The site on this DUF4845 domain-containing protein poses a mixed chemical problem. It offers a strand edge whose backbone needs hydrogen-bond partners, nonpolar side chains spread over strands, a helix and loops, and charged groups close by. The 91-residue minibinder discussed here has to accommodate them all at once.

Target sequence: MKLVPVYIENAAIKKTLIAIAKDPVLQNGTKAEIKTSFNKRAQIDDISVVNEGDIEFNKENGQVVLSIIYSVKTPLFANISLYLDFNVRSDE

Starting binder: DDEERLEKVFEEIAEEVEIYENPELFEDVIARLRIEPNAPDAILRRVKEFARKLAEDNENIVQIIEKDEENGVITFYLVPKKNAEAFEALQ

Here is the predicted structure of the unmutated complex.
Amino acid sequence: MKLVPVYIENAAIKKTLIAIAKDPVLQNGTKAEIKTSFNKRAQIDDISVVNEGDIEFNKENGQVVLSIIYSVKTPLFANISLYLDFNVRSDE
Amino acid sequence: DDEERLEKVFEEIAEEVEIYENPELFEDVIARLRIEPNAPDAILRRVKEFARKLAEDNENIVQIIEKDEENGVITFYLVPKKNAEAFEALQ
């Protein structure tokens, strides 16, 4: 079992959301423009566990905050499973 | 065999926290070990021990135990300390 790729992919997702949120063009852009940018960046960075449809859009202090909530299930044995529940935000 | 596999899983989790150099990377994740009914007592004891050790080795993690008596499922949550209050309110 390998957990390293899971955490690497999560780091890539977080980095992607932060980069989009910091881009002044996208910060003032439409949801569609933000989703298109995420899709392109995800393709380059091999993000496959989530997609642009999983993005939650919020505003805090007049700024767009992007978040994605997702889980990765890793079966260990017949009666034990490990779940990694991620909550990734662009402002953290 | 099963004990060895569990130990390897916990070693991988501990190594990945260390690789990222920052326990703050663990802030985005809640790890949970879900145990279906009829796990042998020895296996259950090992899971409890590893979950406690992981939380002990990472001062920013709190262990929370949820028991679903209707379905016989036990879940060990490893929750970032900064999120523990909010997590418990949702339970």
């Amino acid at each position: 079992m390998k957990l390293v790729p899971v955490y690497i992919e999560n780091a890539a997702i977080k980095k992607t959301l932060i980069a989009i949120a910091k881009d002044p063009v996208l910060q003032n852009g439409t949801k569609a423009e933000i989703k298109t940018s995420f899709n392109k960046r995800a393709q380059i960075d091999d993000i496959s566990v989530v997609n642009e449809g999983d993005i939650e859009f919020n505003k805090e202090n007049g700024q767009v905050v992007l978040s994605i909530i997702y889980s990765v299930k890793t079966p260990l044995f017949a009666n034990i499973s490990l779940y990694l529940d991620f909550n990734v935000r662009s402002d953290e | 065999d099963d004990e060895e596999r569990l130990e390897k899983v916990f070693e991988e989790i501990a190594e990945e926290v260390e690789i990222y150099e920052n326990p703050e990377l663990f802030e985005d994740v809640i790890a949970r070990l879900r145990i279906e009914p009829n796990a042998p007592d020895a296996i259950l004891r090992r899971v409890k021990e590893f979950a406690r050790k992981l939380a002990e080795d990472n001062e920013n993690i709190v262990q929370i135990i949820e028991k679903d008596e209707e379905n016989g499922v036990i879940t060990f949550y490893l929750v970032p300390k900064k999120n523990a209050e909010a997590f418990e309110a949702l339970q």

The structures and the direction of each binding change are computational predictions, with no measurement to confirm them.

At the start, the binder's first strand pairs with the target backbone from N79 to N87, and its first helix lies against target M1, L3, V4, Y7, L76 and F77. Every replacement is in the binder, and each variant is compared with the parent sequence, meaning the best design so far.

## Variant 1: R34E/E36Q/A86F

Once R34E/E36Q/A86F is adopted, the binder is predicted to bind the target much more tightly. Binder positions 34 and 36 keep their backbone hydrogen bonds to target S81 and N79. In the third helix, A86 has no lasting contact, whereas the phenylalanine reaches target I69, D85, F86 and N87, and binder L90 now meets target D85. Burying the ring is a plausible source of the gain, though the replacements are not separated here. This becomes the parent sequence.

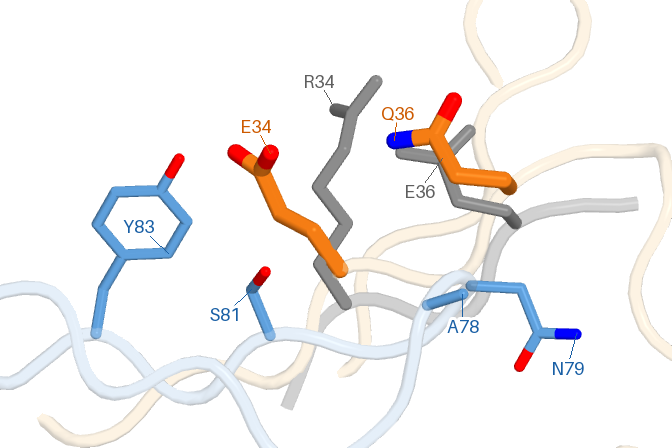
R34E and E36Q near target N79, S81 and Y83, with old side chains gray, new ones orange and target residues blue. Here and below, any dashes link polar atoms that lie close in one sampled model; the description keeps to bonds found in a majority of the models.

## Variant 2: L90H

There is reason to expect that L90H makes binding weaker. In the binder's third helix, leucine rests against target D85, while histidine touches target I69 instead. Binder V29 also loses target Y7. The more polar ring may cover this patch less well, and leucine stays.

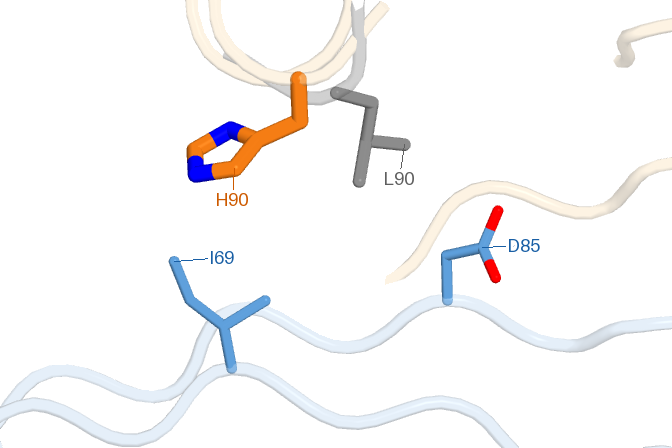
L90H with target I69 and D85.

## Variant 3: F26Y/R32M/L33M

With F26Y/R32M/L33M in place, the binder is predicted to fall far short of the parent sequence. In the parent, binder F26 touches target Y7, R32 forms a salt bridge with target D85, and L33 sits against target L82. Methionine cannot keep that salt bridge, but the variant has no reliable modelled placement, so the loss cannot be traced to one replacement.

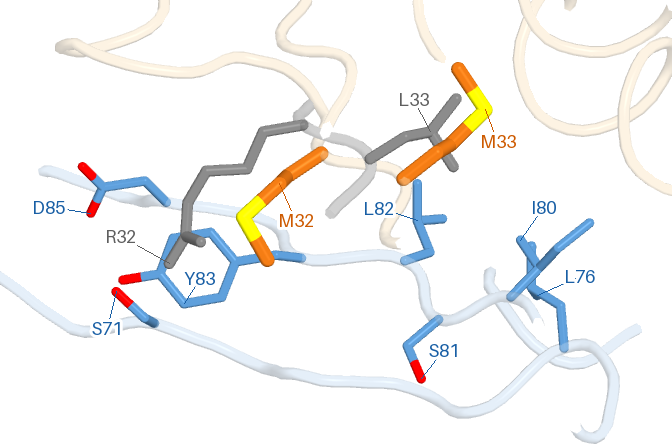
R32M and L33M near target I80, L82, Y83 and D85.

## Variant 4: F26D

If the binder takes on F26D, its engagement with the target is expected to be enhanced. This loop position gives up its contact with target Y7 for a salt bridge and a backbone hydrogen bond to target K14. Binder Y20 picks up Y7, and binder D28 gains a hydrogen bond to target N87. These gains apparently outweigh having another acid near target E92. F26D joins the parent sequence.

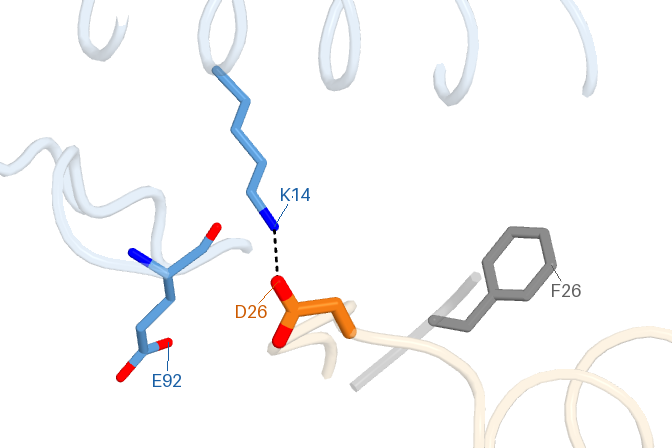
F26D with target K14 and E92, the old binder overlaid on the new pose.

## Variant 5: V9I

Once V9I is adopted, the binder is predicted to bind about as before. Valine in the first helix touches target M1 and L76, and isoleucine touches L76 and F77. One nonpolar contact replaces another, which may explain why the extra carbon buys nothing. The parent keeps valine.

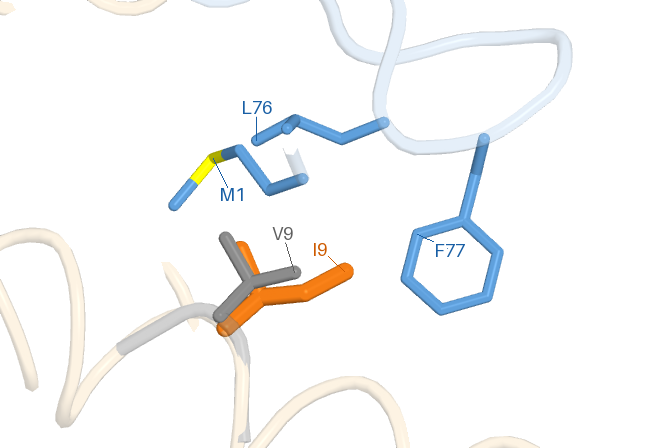
V9I with target M1, L76 and F77.

## Variant 6: D2S/I43V/F86H

There is reason to expect that D2S/I43V/F86H makes binding much weaker. Binder S2 only grazes target F77, while V43 keeps the contact with target I80. Histidine at 86 retains just a faint touch on target N87 out of the whole patch that phenylalanine covers, and binder L90 leaves target D85. Position 86 is the leading suspect, although it is not isolated here.

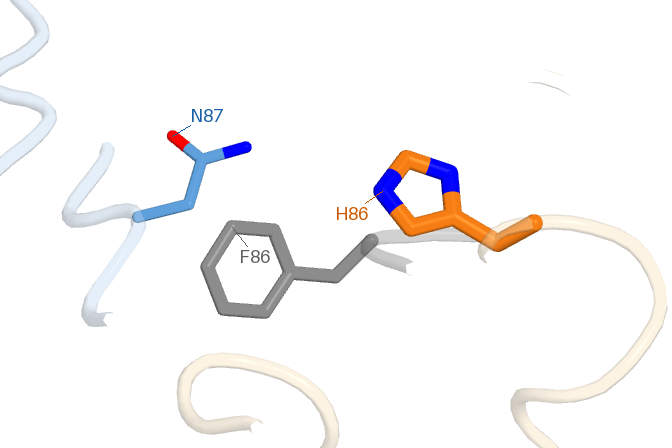
F86H near target N87, the old binder overlaid on the new pose.

## Variant 7: I13E

With I13E in place, the model has the binder underperforming the parent sequence by a wide margin. I13, in the first helix, lies against target L82. The glutamate ends up by target F77 as the binder shifts, and binder R5, L6 and V9 lose their contacts with the target's L76/F77 loop. A carboxylate is costly to bury among nonpolar groups, which probably drives the rearrangement.

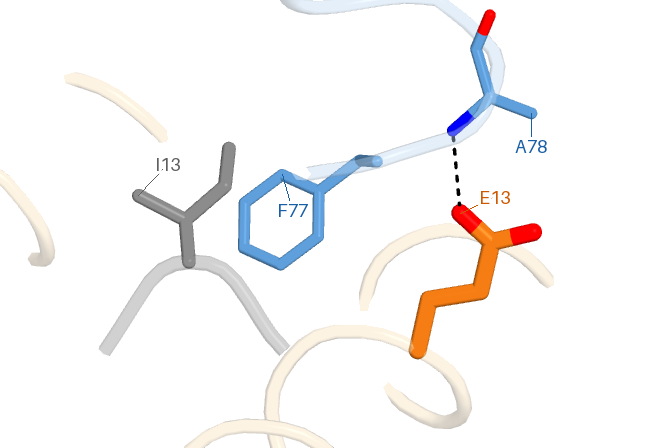
I13E near target F77 and A78, the old binder overlaid on the new pose.

## Variant 8: F86N

If the binder takes on F86N, its engagement is predicted to be severely impaired. Asparagine makes no stable contact where phenylalanine spans target I69, D85, F86 and N87. Binder D26 also loses its salt bridge to target K14, and D28 its backbone bond to target N87. This single replacement shows that position 86 matters in the model, perhaps because the ring steadies that whole end of the interface.

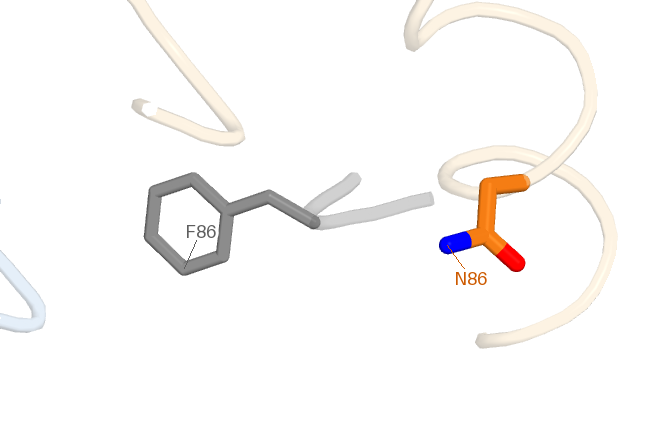
F86N, with the old binder overlaid on the new pose and no target residue close enough to draw.

## Variant 9: E16Q

Once E16Q is adopted, the binder is expected to bind much as it did. Glutamate in the first helix leans on target L3 and Y7, while glutamine drops L3 and hydrogen-bonds to Y7. The negative charge seems dispensable if a similar polar side chain takes over. The parent keeps E16.

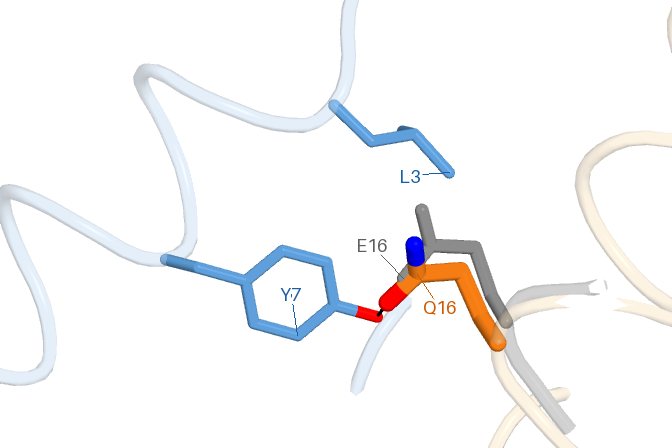
E16Q with target L3 and Y7.

## Variant 10: E12I

There is reason to expect that E12I makes binding neither stronger nor weaker. This first-helix position trades target M1 for L82, and binder I19 gains target Y7. However, binder I13 loses L82, Y20 loses Y7, and the D26 salt bridge to target K14 disappears. The gains and losses seem to cancel, and the parent is unchanged.

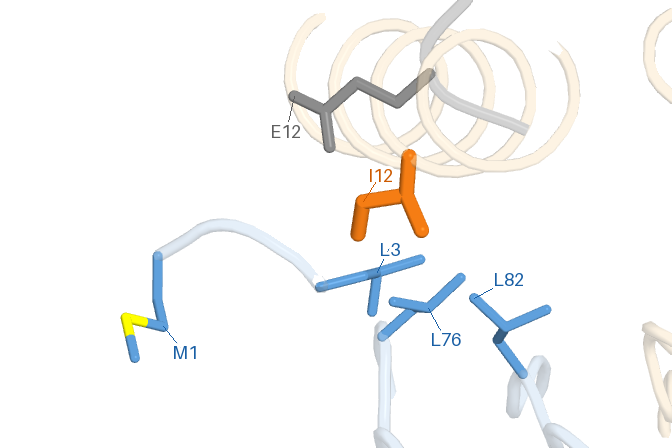
E12I with target M1, L3, L76 and L82.

## Variant 11: D2E/D28G/F86L

With D2E/D28G/F86L in place, the binder is predicted to trail the parent sequence badly. Binder position 2 loses target F77. Glycine at 28 keeps the backbone bond to target N87 but lacks aspartate's additional hydrogen bond, and its flexibility may loosen the strand. Leucine at 86 hardly reaches N87 and misses the rest of the patch. Any of these could contribute.

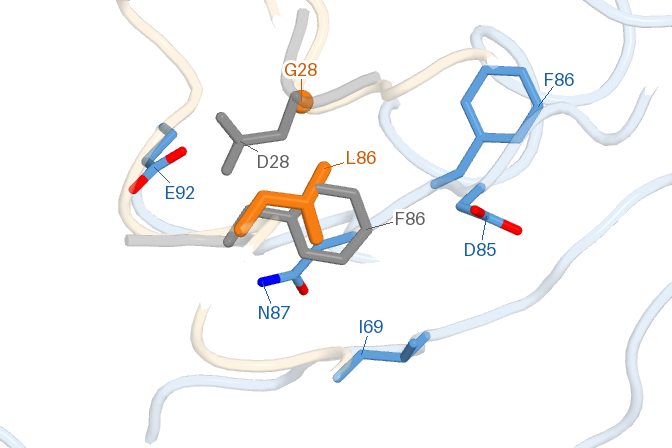
D28G and F86L near target I69, D85, F86, N87 and E92.

## Variant 12: V29A/I30V/F86L

If the binder takes on V29A/I30V/F86L, its engagement is expected to be greatly impaired. On the paired strand, binder A29 still touches target F86 and V30 keeps the backbone bond to target D85. Leucine at 86 meets only target N87. Its recurrence in a poor variant suggests that being nonpolar is not enough there, though the smaller side chain at 29 may also cost something.

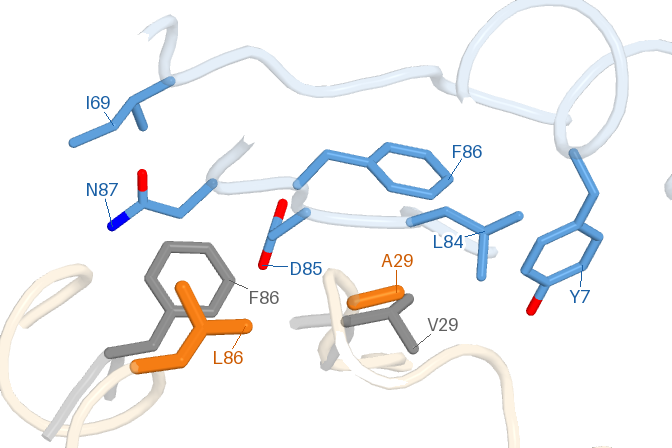
F86L and V29A near target Y7, I69, L84, D85, F86 and N87.

## Variant 13: E27Q

Once E27Q is adopted, the binder is predicted to bind far more loosely. The loop glutamate only brushes target N10, while glutamine hydrogen-bonds to the backbone of target D85 and touches target F86. Meanwhile binder D28 loses its hydrogen bonds to target N87, including the backbone one. The new contacts appear to come at the expense of strand pairing.

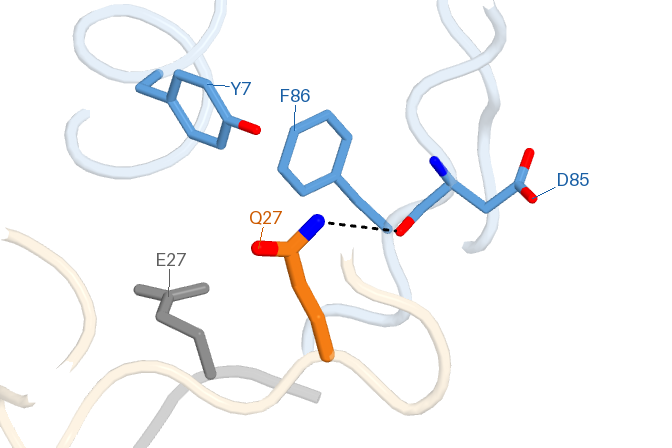
E27Q with target Y7, D85 and F86, the old binder overlaid on the new pose.

## Variant 14: L33R

There is reason to expect that L33R makes binding much weaker. Leucine on the binder's paired strand sits against target L82, and with arginine the complex cannot be modelled with confidence. The likely cause is a long, charged side chain pointing into a nonpolar part of the interface.

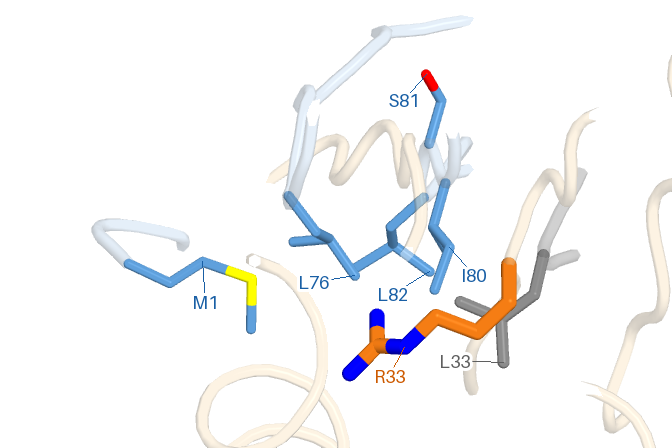
L33R near target L76, I80 and L82, the variant overlaid on the earlier design's pose.

## Variant 15: E12I/E69D

With E12I/E69D in place, the binder is predicted to outbind the parent sequence. Position 12 moves from target M1 to the nonpolar L3 and L76, and binder I19 and E27 gain target Y7, although I13, Y20 and I43 lose contacts. Binder position 69, in the second strand, has no persistent target contact with either acid. Since E12I alone is neutral, E69D seems to matter in this combination, but the contacts do not show how. Both are carried forward.

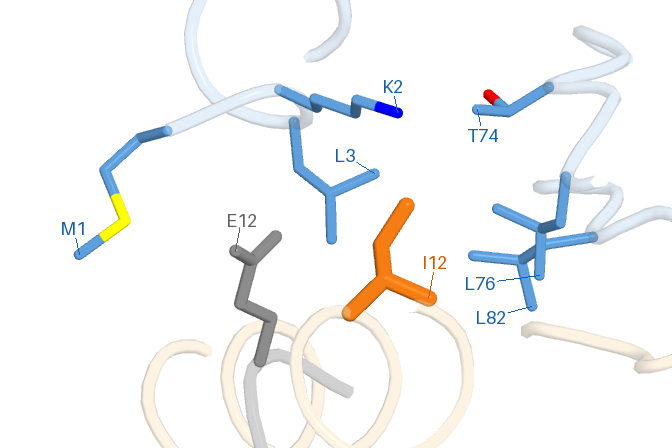
E12I with target M1, K2, L3, L76 and L82.

## Variant 16: E16K/Y20F/D26N

If the binder takes on E16K/Y20F/D26N, its engagement is predicted to suffer heavily. In the parent, binder E16 hydrogen-bonds to target Y7, Y20 skims the same ring, and D26 pairs with target K14. The variant reverses the charge at 16 and removes the one at 26, both plausible costs. No dependable binding arrangement emerges, so their shares are unknown.

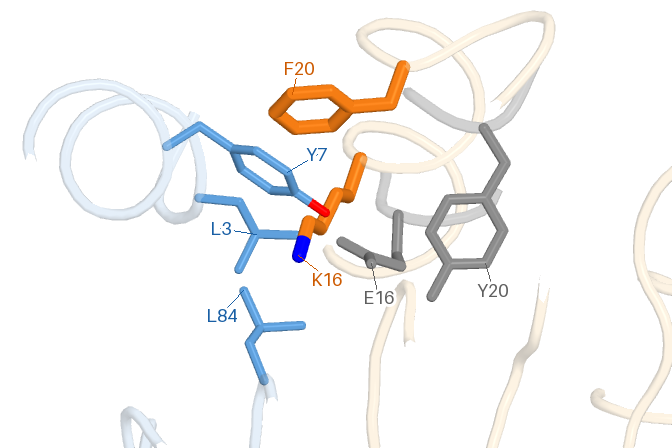
E16K and Y20F near target L3, Y7 and L84, the variant overlaid on the earlier design's pose.

## Variant 17: I30K/R32K

Once I30K/R32K is adopted, the binder is expected to bind much more loosely. Both strand positions keep their backbone bonds, and the salt bridge to target D85 passes from R32 to K30. Binder F86, however, loses target I69 and D85. The lysine at 30 may crowd the ring away, so keeping a salt bridge somewhere does not appear sufficient.

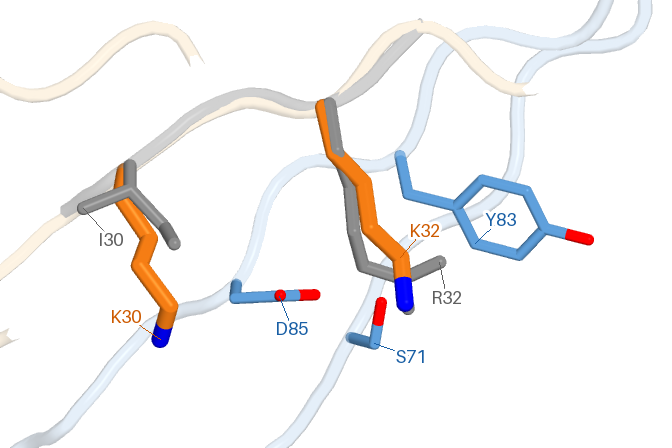
R32K and I30K with target S71, Y83 and D85.

## Variant 18: I30V

There is reason to expect that I30V makes binding stronger. Both residues make the same backbone bond to target D85, so the contacts do not explain the gain. Valine suits a strand, and its smaller size may ease packing nearby. The result also suggests that I30V is not the problem in variant 12. It joins the parent sequence.

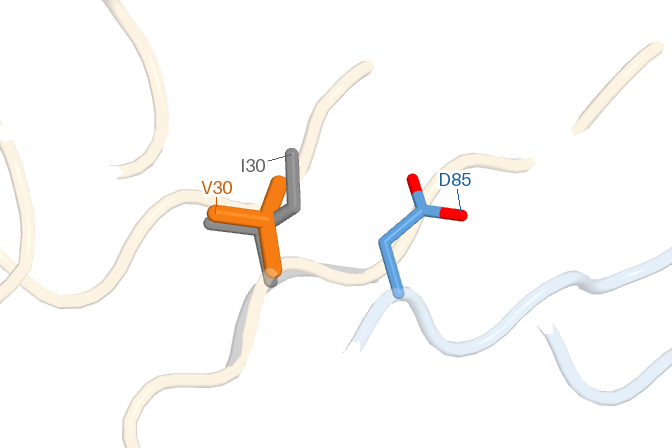
I30V beside target D85.

## Variant 19: L33A/Q36M/F86Y

With L33A/Q36M/F86Y in place, the binder is predicted to do far worse than the parent sequence. Alanine at 33 largely gives up leucine's contacts with target I80 and L82, while M36 keeps the backbone bond to target N79. Tyrosine at 86 touches only target N87, and binder L90 leaves target D85. A gap at 33 and an awkward hydroxyl at 86 are both credible causes.

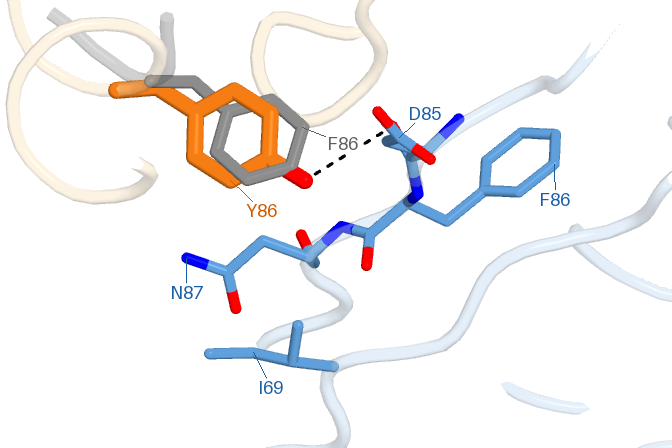
F86Y with target I69, D85, F86 and N87.

## What the predictions favor

The best design is variant 18, carrying E12I/F26D/I30V/R34E/E36Q/E69D/A86F. It is predicted to bind far better than the start, with a confidently modelled interface.

Final binder: DDEERLEKVFEIIAEEVEIYENPELDEDVVARLEIQPNAPDAILRRVKEFARKLAEDNENIVQIIEKDDENGVITFYLVPKKNAEFFEALQ

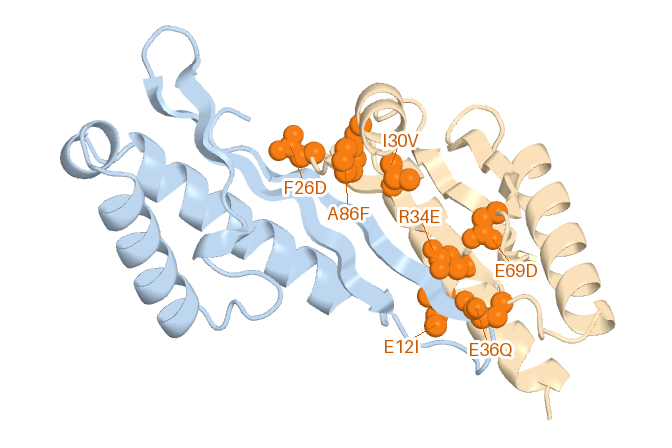
The final complex, with the target pale blue, the binder pale orange and side chains that differ from the start as orange spheres.

The predictions favor a binder strand whose positions 28, 30, 32, 34 and 36 pair with the backbone of target N87, D85, Y83, S81 and N79. Along it, they favor valine at 30 and leucine at 33, the latter against target I80 and L82. Arginine at 32 supplies the salt bridge to target D85, although it is never replaced alone.

In the third helix, the preference is for phenylalanine at 86, covering target I69 and D85 through N87, with leucine at 90. Every variant that replaces this phenylalanine is predicted to be much weaker, though only asparagine is tested alone. In the loop, the models favor aspartate at 26, facing target K14, and glutamate at 27. The first helix suits nonpolar side chains at 9, 12 and 13, toward the target's L3, L76, F77 and L82 patch, and accepts glutamate or glutamine at 16 beside target Y7.

The predictions argue against charge at 13 or 33, a small polar residue at 86, and new side-chain contacts that cost strand pairing or displace binder F86.